Scientist: How does a nanobody grip a helical surface where acidic and basic side chains sit beside an aromatic patch? The target is an AAA family ATPase from Litoribacter, possibly just one domain.

Target sequence: MLIMVSGLPGTGKSYFASRLSQRLGAVYINSDAVRRELGAMGKYTDEVKYTVYEEMFHRCKIALKAGKCVVADATFHKKKNREAFILWTRNNNIPIIILEVFASEEIIRKRLSKPRTYSEADWDVYLKLKDEREPFEVKHQKLESSSNNINFMLEKAHHIIEASHEYKAN

Starting nanobody: QVQLVESGGGLVQAGGSLRLSCAASGIIDSRMPWAWYRQDPGKQRALVARIFGNGIALYDDSVKGRFTISRDNAKNTVHLQMNSLKPEDTAVYYCNAADFRGLLEYWGQGTQVTVSS

The predicted pose of the binder on its target:
Amino acid sequence: MLIMVSGLPGTGKSYFASRLSQRLGAVYINSDAVRRELGAMGKYTDEVKYTVYEEMFHRCKIALKAGKCVVADATFHKKKNREAFILWTRNNNIPIIILEVFASEEIIRKRLSKPRTYSEADWDVYLKLKDEREPFEVKHQKLESSSNNINFMLEKAHHIIEASHEYKAN
Amino acid sequence: QVQLVESGGGLVQAGGSLRLSCAASGIIDSRMPWAWYRQDPGKQRALVARIFGNGIALYDDSVKGRFTISRDNAKNTVHLQMNSLKPEDTAVYYCNAADFRGLLEYWGQGTQVTVSS
Repeated sequence: MLIMVSGLPGTGKSYFASRLSQRLGAVYINSDAVRRELGAMGKYTDEVKYTVYEEMFHRCKIALKAGKCVVADATFHKKKNREAFILWTRNNNIPIIILEVFASEEIIRKRLSKPRTYSEADWDVYLKLKDEREPFEVKHQKLESSSNNINFMLEKAHHIIEASHEYKAN
Repeated sequence: QVQLVESGGGLVQAGGSLRLSCAASGIIDSRMPWAWYRQDPGKQRALVARIFGNGIALYDDSVKGRFTISRDNAKNTVHLQMNSLKPEDTAVYYCNAADFRGLLEYWGQGTQVTVSS
């Protein structure tokens, strides 16, 4: 199963995604970590962004073919950067769940005003990515991040995952 | 259709060097990444190195500073220069080329690398 965790900077996406992967015993693939491994920190041209997603995709394929659960954590705000994951899983009969993490702009602005360990993004980057965002054209679920609701988000994600298995079983 | 053929494997003493080569039987798009994977018995294939169309290279931590991946788009080849070889580097090495859309993916049949102590 592939779990795609999408969200703009400051939504708490990576905190949620890392905790979800630990709970599931899943392979965790994070775009900021991949960017660091590529030696591309501070480089956010479209070409470099595409290369980060390209590497994430190859890692997802290997882990999924090995029968592992994968949590892929990135903004996924543009179709060209996410469509290969959706199409490939469909063509290989691998379940995909798309979780879009969002938060109020008040919360996002406060979070992005502080030093961060997961991301180099600031408020201006958030606004740019929000403007560039392309809606998902496939079924997906939204999860709201707010102050101290991580356990609620994890329980809701667990329910979504369980519901997908029960539906297919019937 | 396109076939990948590895060469340059074999037996080498620890501390030695090998140069793996992989050639495609047809044209590989210059934007498509090439990779070397290895497989230990009973394990899944693991990435050793990847080189992207833009020239960015990625290495597994265990081979950084010892291995160098390079590509020659005009010859449709990829190479892996393997220096300071260790017994732990013993594995079957596979050449790979795959696009981001998952529509095209090519694998070689593998070449054995054996590093004796």

Colleague: It has to satisfy polar groups while covering nonpolar ones. All structures and binding effects here come from computation, not measurement. Numbering runs sequentially along each chain, not by an antibody scheme.

Initially, the binder's CDR2 lies across target L38, E47, T51, E54 and E55. In CDR3, F100 nestles among target Y50, Y53, E54, F57, A84 and F85, while E105 pairs with target K61.

Scientist: What do the binder edits R50Y and D99N do?

Colleague: They are predicted to weaken binding greatly. R50 in CDR2 forms a salt bridge with target E55, which tyrosine cannot replace, while D99 in CDR3 only grazes the target. The mutant has no reliable pose, so blaming the lost charge is an inference.

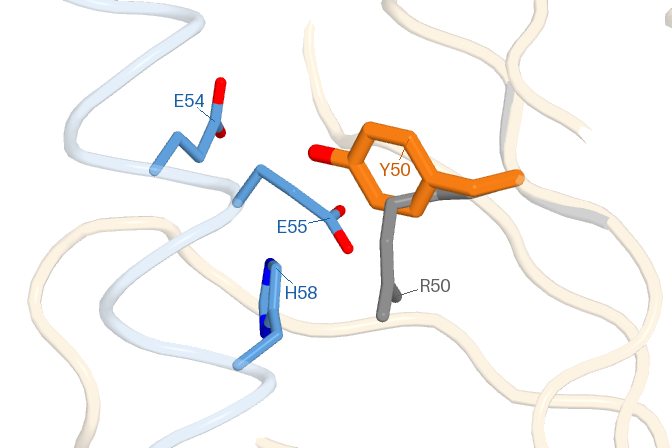
R50Y overlaid on the earlier pose, with the old side chain gray, the new one orange, and target E54, E55 and H58 blue. In every panel, a dashed line is a polar contact in that particular model; the discussion ignores those that don't recur across predictions.

Scientist: And P33S with L103A?

Colleague: Predicted affinity is higher, and both edits carry forward. In CDR1, proline merely rests against target E54, whereas serine hydrogen-bonds to target E54 and H58. That plausibly explains the gain, though L103A in CDR3 may contribute despite making no steady contact before or after.

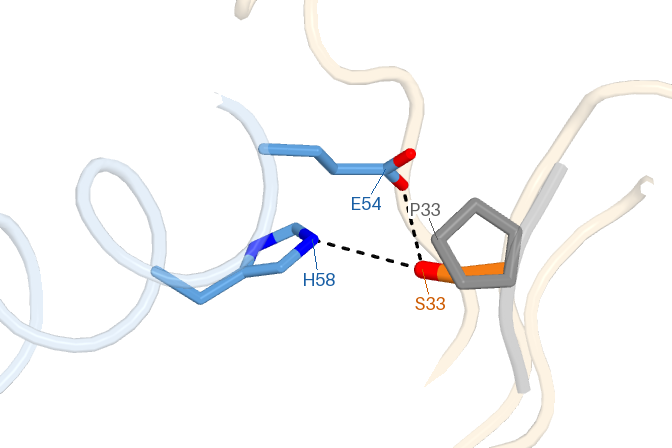
P33S beside target E54 and H58.

Scientist: What about S33R, F52H, N54D and L58Y?

Colleague: This mutant is far inferior by the score to the best design so far, and cannot be placed confidently. It replaces the small hydrogen-bonding serine and alters CDR2 packing. Aspartate may also be repelled by target E47, which binder N54 touches.

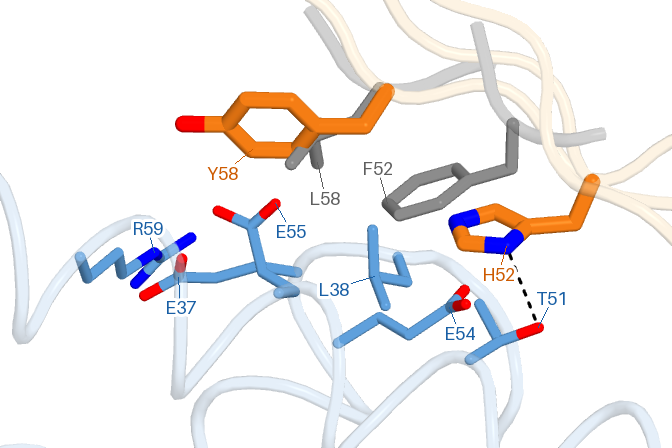
F52H and L58Y near target L38, T51, E54 and E55.

Scientist: How do S33L, F100V, R101I and E105Q fare?

Colleague: Predicted affinity is much lower, with no dependable pose. Leucine lacks serine's hydroxyl, valine is probably too small to cover the aromatic patch, and glutamine cannot keep the salt bridges to target K61 and K65. Any of these could matter.

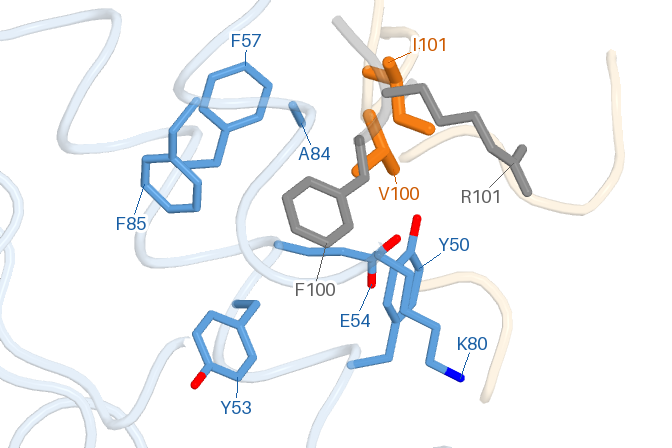
F100V and R101I near target Y50, Y53, F57 and F85.

Scientist: And F52Y with L58K?

Colleague: The pair is predicted to strengthen binding and is kept. Both CDR2 residues engage target E55: tyrosine retains most of the ring's packing and adds a hydrogen bond, while lysine trades leucine's contacts with target E37 and L38 for a salt bridge.

These gains apparently outweigh lysine's closeness to the positive target R59, and some losses elsewhere. Binder R50 no longer bridges to target E55, binder E105 loses target K65, and framework Y37 leaves target I62.

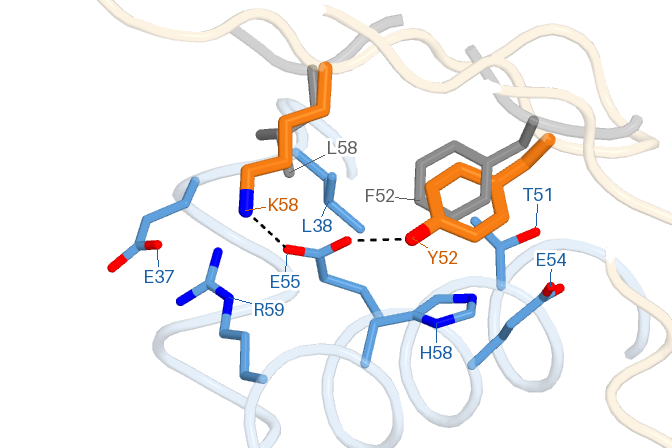
F52Y and L58K around target T51, E54, E55 and R59.

Scientist: What happens with R50Y, K58E, R101V and G102M?

Colleague: They are predicted to weaken binding sharply. The pose is uncertain, but K58E puts an acid where lysine pairs with target E55, so repulsion is plausible. The arginines touching target H58 and Y50 disappear too.

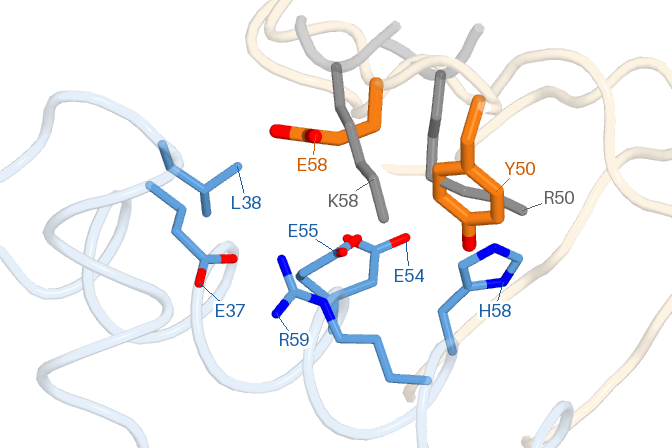
K58E and R50Y near target E55, H58 and R59.

Scientist: And R50Y, N54Q, K58S and E105K?

Colleague: By the score, that mutant is far inferior, and its placement is unresolved. Serine cannot keep the salt bridge to target E55, and E105K would face target K61 with a like charge. The longer glutamine might also disturb the hydrogen bond to target T51.

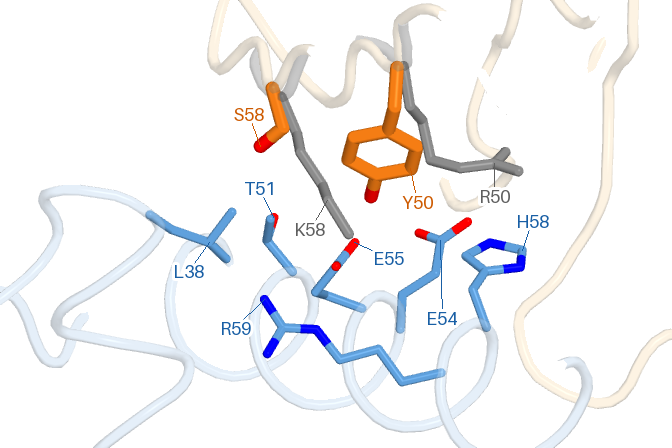
K58S and R50Y overlaid on the earlier pose near target E55, H58 and R59.

Scientist: What about R31I, R101A, G102K and E105D?

Colleague: This mutant is superior by the score and becomes the best design so far. In CDR1, isoleucine packs against target Y50, which arginine only brushed. In CDR3, A101 replaces arginine's packing on that same tyrosine with a backbone hydrogen bond.

Binder D105 preserves the salt bridge to target K61, position 102 still only skims target L87, and binder I56 loses contact with target T51. A better fit around target Y50 is a reasonable explanation, but no edit is isolated.

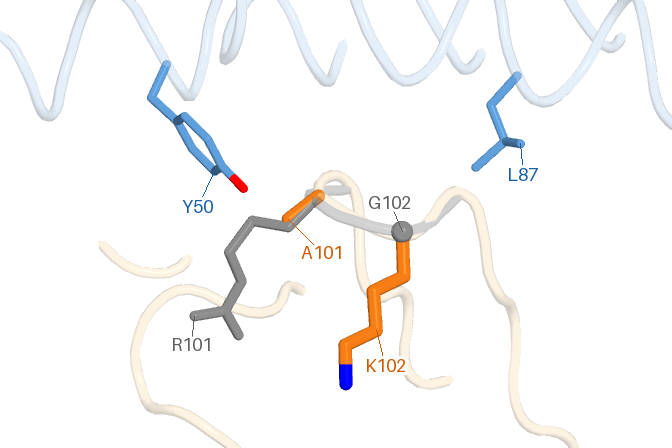
R101A and G102K beside target Y50 and L87.

Scientist: How about Y52R with F100W?

Colleague: Predicted affinity is far lower, and no trustworthy pose emerges. Arginine removes the ring lying across target T51, E54 and E55, while tryptophan may be too bulky for phenylalanine's niche.

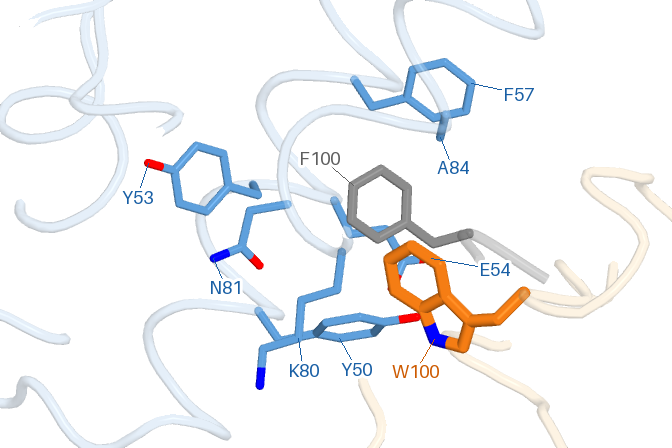
F100W overlaid on the earlier pose among target Y50, Y53, F57 and A84.

Scientist: And I56F with K58D?

Colleague: These CDR2 edits are predicted to weaken binding substantially. New contacts are uncertain, but aspartate could repel target E55, lysine's partner, and phenylalanine could crowd target L38, where isoleucine rests.

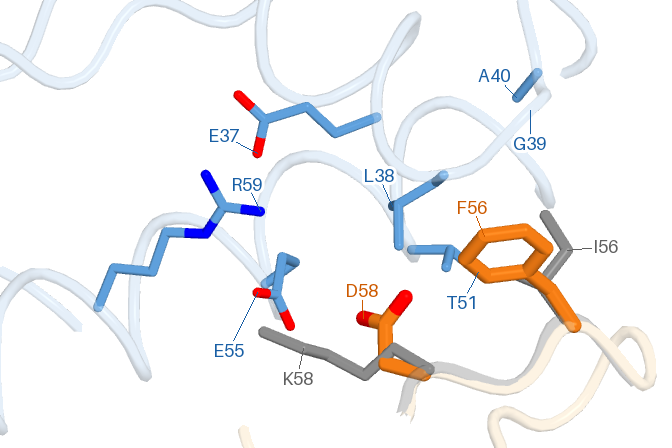
I56F and K58D overlaid on the earlier pose near target L38, E55 and R59.

Scientist: What do I31Y and F100H give?

Colleague: Much lower predicted affinity. Tyrosine loses isoleucine's packing on target Y50. Histidine stays in the aromatic patch but loses target Y53 and F85, suggesting that a smaller, more polar ring suits it poorly. Binder S33 also loses its hydrogen bond to target E54, although binder Y52 gains contact with target H58.

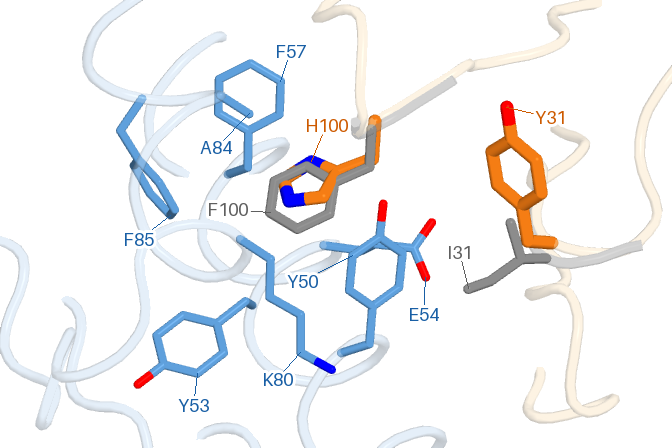
F100H and I31Y near target Y50, Y53, E54 and F85.

Scientist: And K58N with K102P?

Colleague: The pair is far inferior by the score. Asparagine touches target L38 and hydrogen-bonds to target E55, but gives up the salt bridge. Proline makes no steady contact and may distort CDR3. Despite added contacts from binder Y37 and Y52, binder I31 and A101 both lose target Y50, and binder S33 loses its bond to target E54.

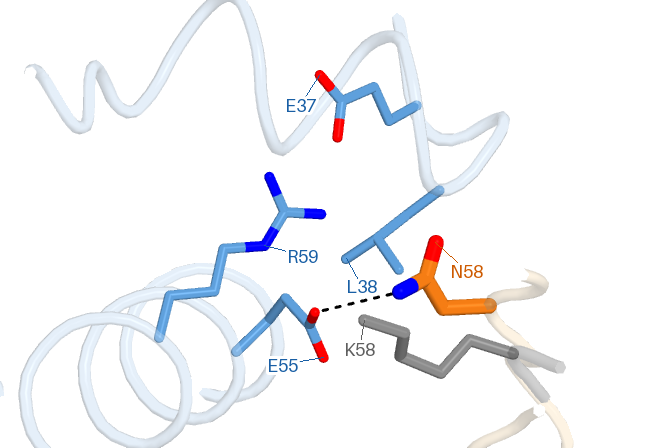
K58N beside target E37, L38, E55 and R59.

Scientist: How do Y52K, G53K, I56Y and A103V compare?

Colleague: They are predicted to weaken binding greatly, leaving no credible pose. CDR2 loses the Y52 ring and gains bulk near target E47 and L38. In the best design so far, binder A103 fits against target F57 and A84, where valine might be cramped.

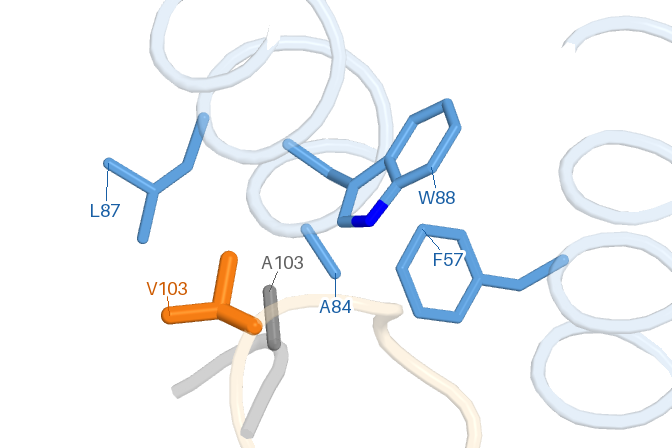
A103V overlaid on the earlier pose near target F57, A84, L87 and W88.

Scientist: What about S33N, R50T, Y52T and K58R?

Colleague: Predicted affinity is much lower. Binder position 58 stays positive, but the short threonines probably cannot reproduce arginine's reach to target H58 or tyrosine's coverage of target T51, E54 and E55. Without a reliable pose, the cause stays open.

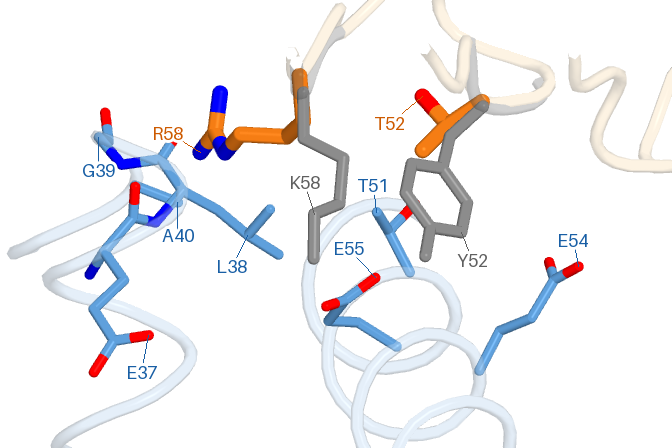
K58R and Y52T overlaid on the earlier pose near target L38, T51, E54 and E55.

Scientist: And Y52D, A98E, A101G and A103R?

Colleague: That mutant is greatly inferior by the score, with an uncertain orientation. Both new acids would sit near target E54, inviting repulsion. Glycine may loosen the backbone that bonds to target Y50, and arginine may not fit alanine's nonpolar spot.

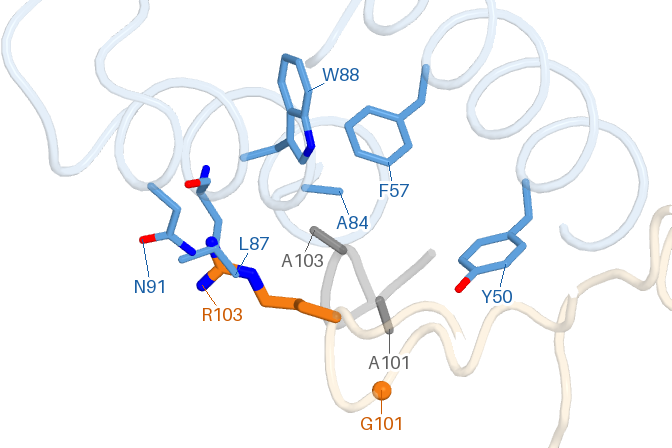
A103R and A101G overlaid on the earlier pose near target Y50, F57 and A84.

Scientist: What does Y52R do alongside F100L?

Colleague: Together they are predicted to weaken binding severely, and the pose is unresolved. Leucine is hydrophobic but lacks phenylalanine's flat face. Because Y52R also accompanies F100W, neither mutant shows what its edit at binder position 100 does alone.

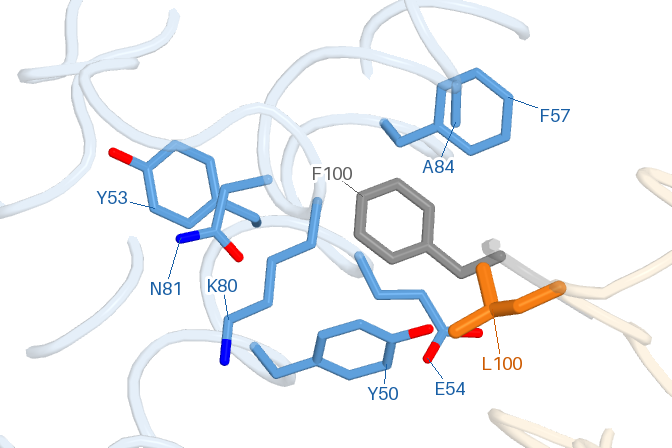
F100L overlaid on the earlier pose among target Y50, Y53, F57 and A84.

Scientist: And S33R, Y52F, N54I and F100H?

Colleague: Predicted affinity is far lower, and the binder shifts. Its R33 and R50 form salt bridges with target E54, but its K58 loses target E55 and its I31 loses target Y50. Binder F52 and I54 still pack, without the former hydrogen bonds, and H100 touches only target Y50 and K80. New salt bridges apparently cannot make up for these losses.

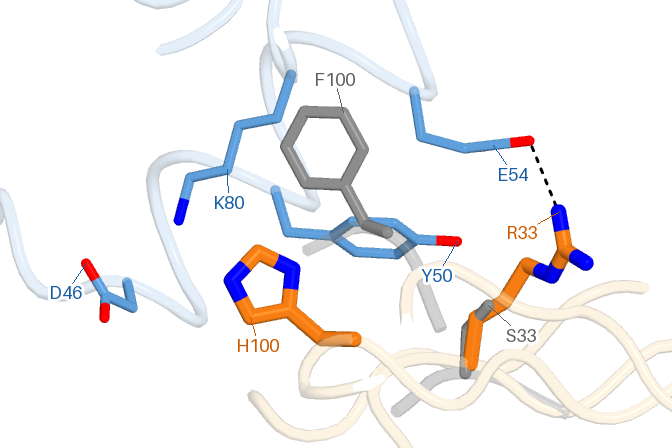
F100H and S33R near target Y50, E54 and K80, with the old binder overlaid on the new pose.

Scientist: Which design is best overall?

Colleague: The one carrying R31I, P33S, F52Y, L58K, R101A, G102K, L103A and E105D. Its predicted affinity is much higher than the starting design's, and its interface is modelled confidently.

Final sequence: QVQLVESGGGLVQAGGSLRLSCAASGIIDSIMSWAWYRQDPGKQRALVARIYGNGIAKYDDSVKGRFTISRDNAKNTVHLQMNSLKPEDTAVYYCNAADFAKALDYWGQGTQVTVSS

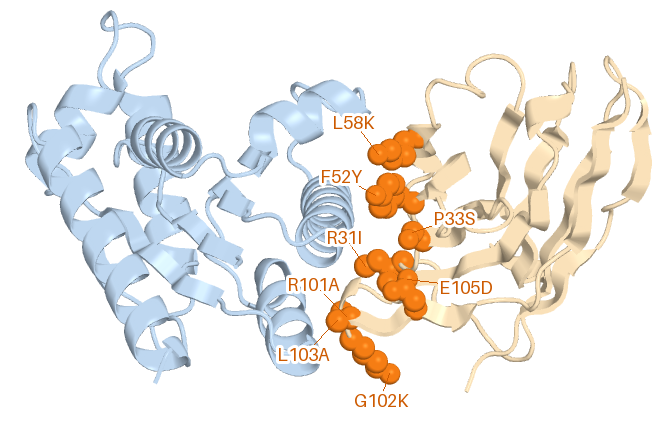
The final complex, with the target pale blue, the binder pale orange and side chains that differ from the start as orange spheres.

Scientist: So what does this target want from a binder?

Colleague: At the aromatic patch, the predictions favor phenylalanine at binder position 100, with a small A103 against target F57 and A84. Target Y50 takes aliphatic packing from binder I31 and a backbone hydrogen bond from binder A101.

Along the polar stretch, they favor a small hydrogen-bond donor at binder 33 for target E54, and tyrosine at 52 plus lysine at 58 for target E55. Around these, binder N54 bonds to target T51, binder I56 and R50 rest on target L38 and H58 respectively, and an acid at binder 105 pairs with target K61.

They disfavor mutants that put acids opposite the target's glutamates, remove the ring at binder 52, replace binder F100, or enlarge binder S33 or A103. Since every mutant combines edits, these preferences are inferred from combinations, not established one position at a time.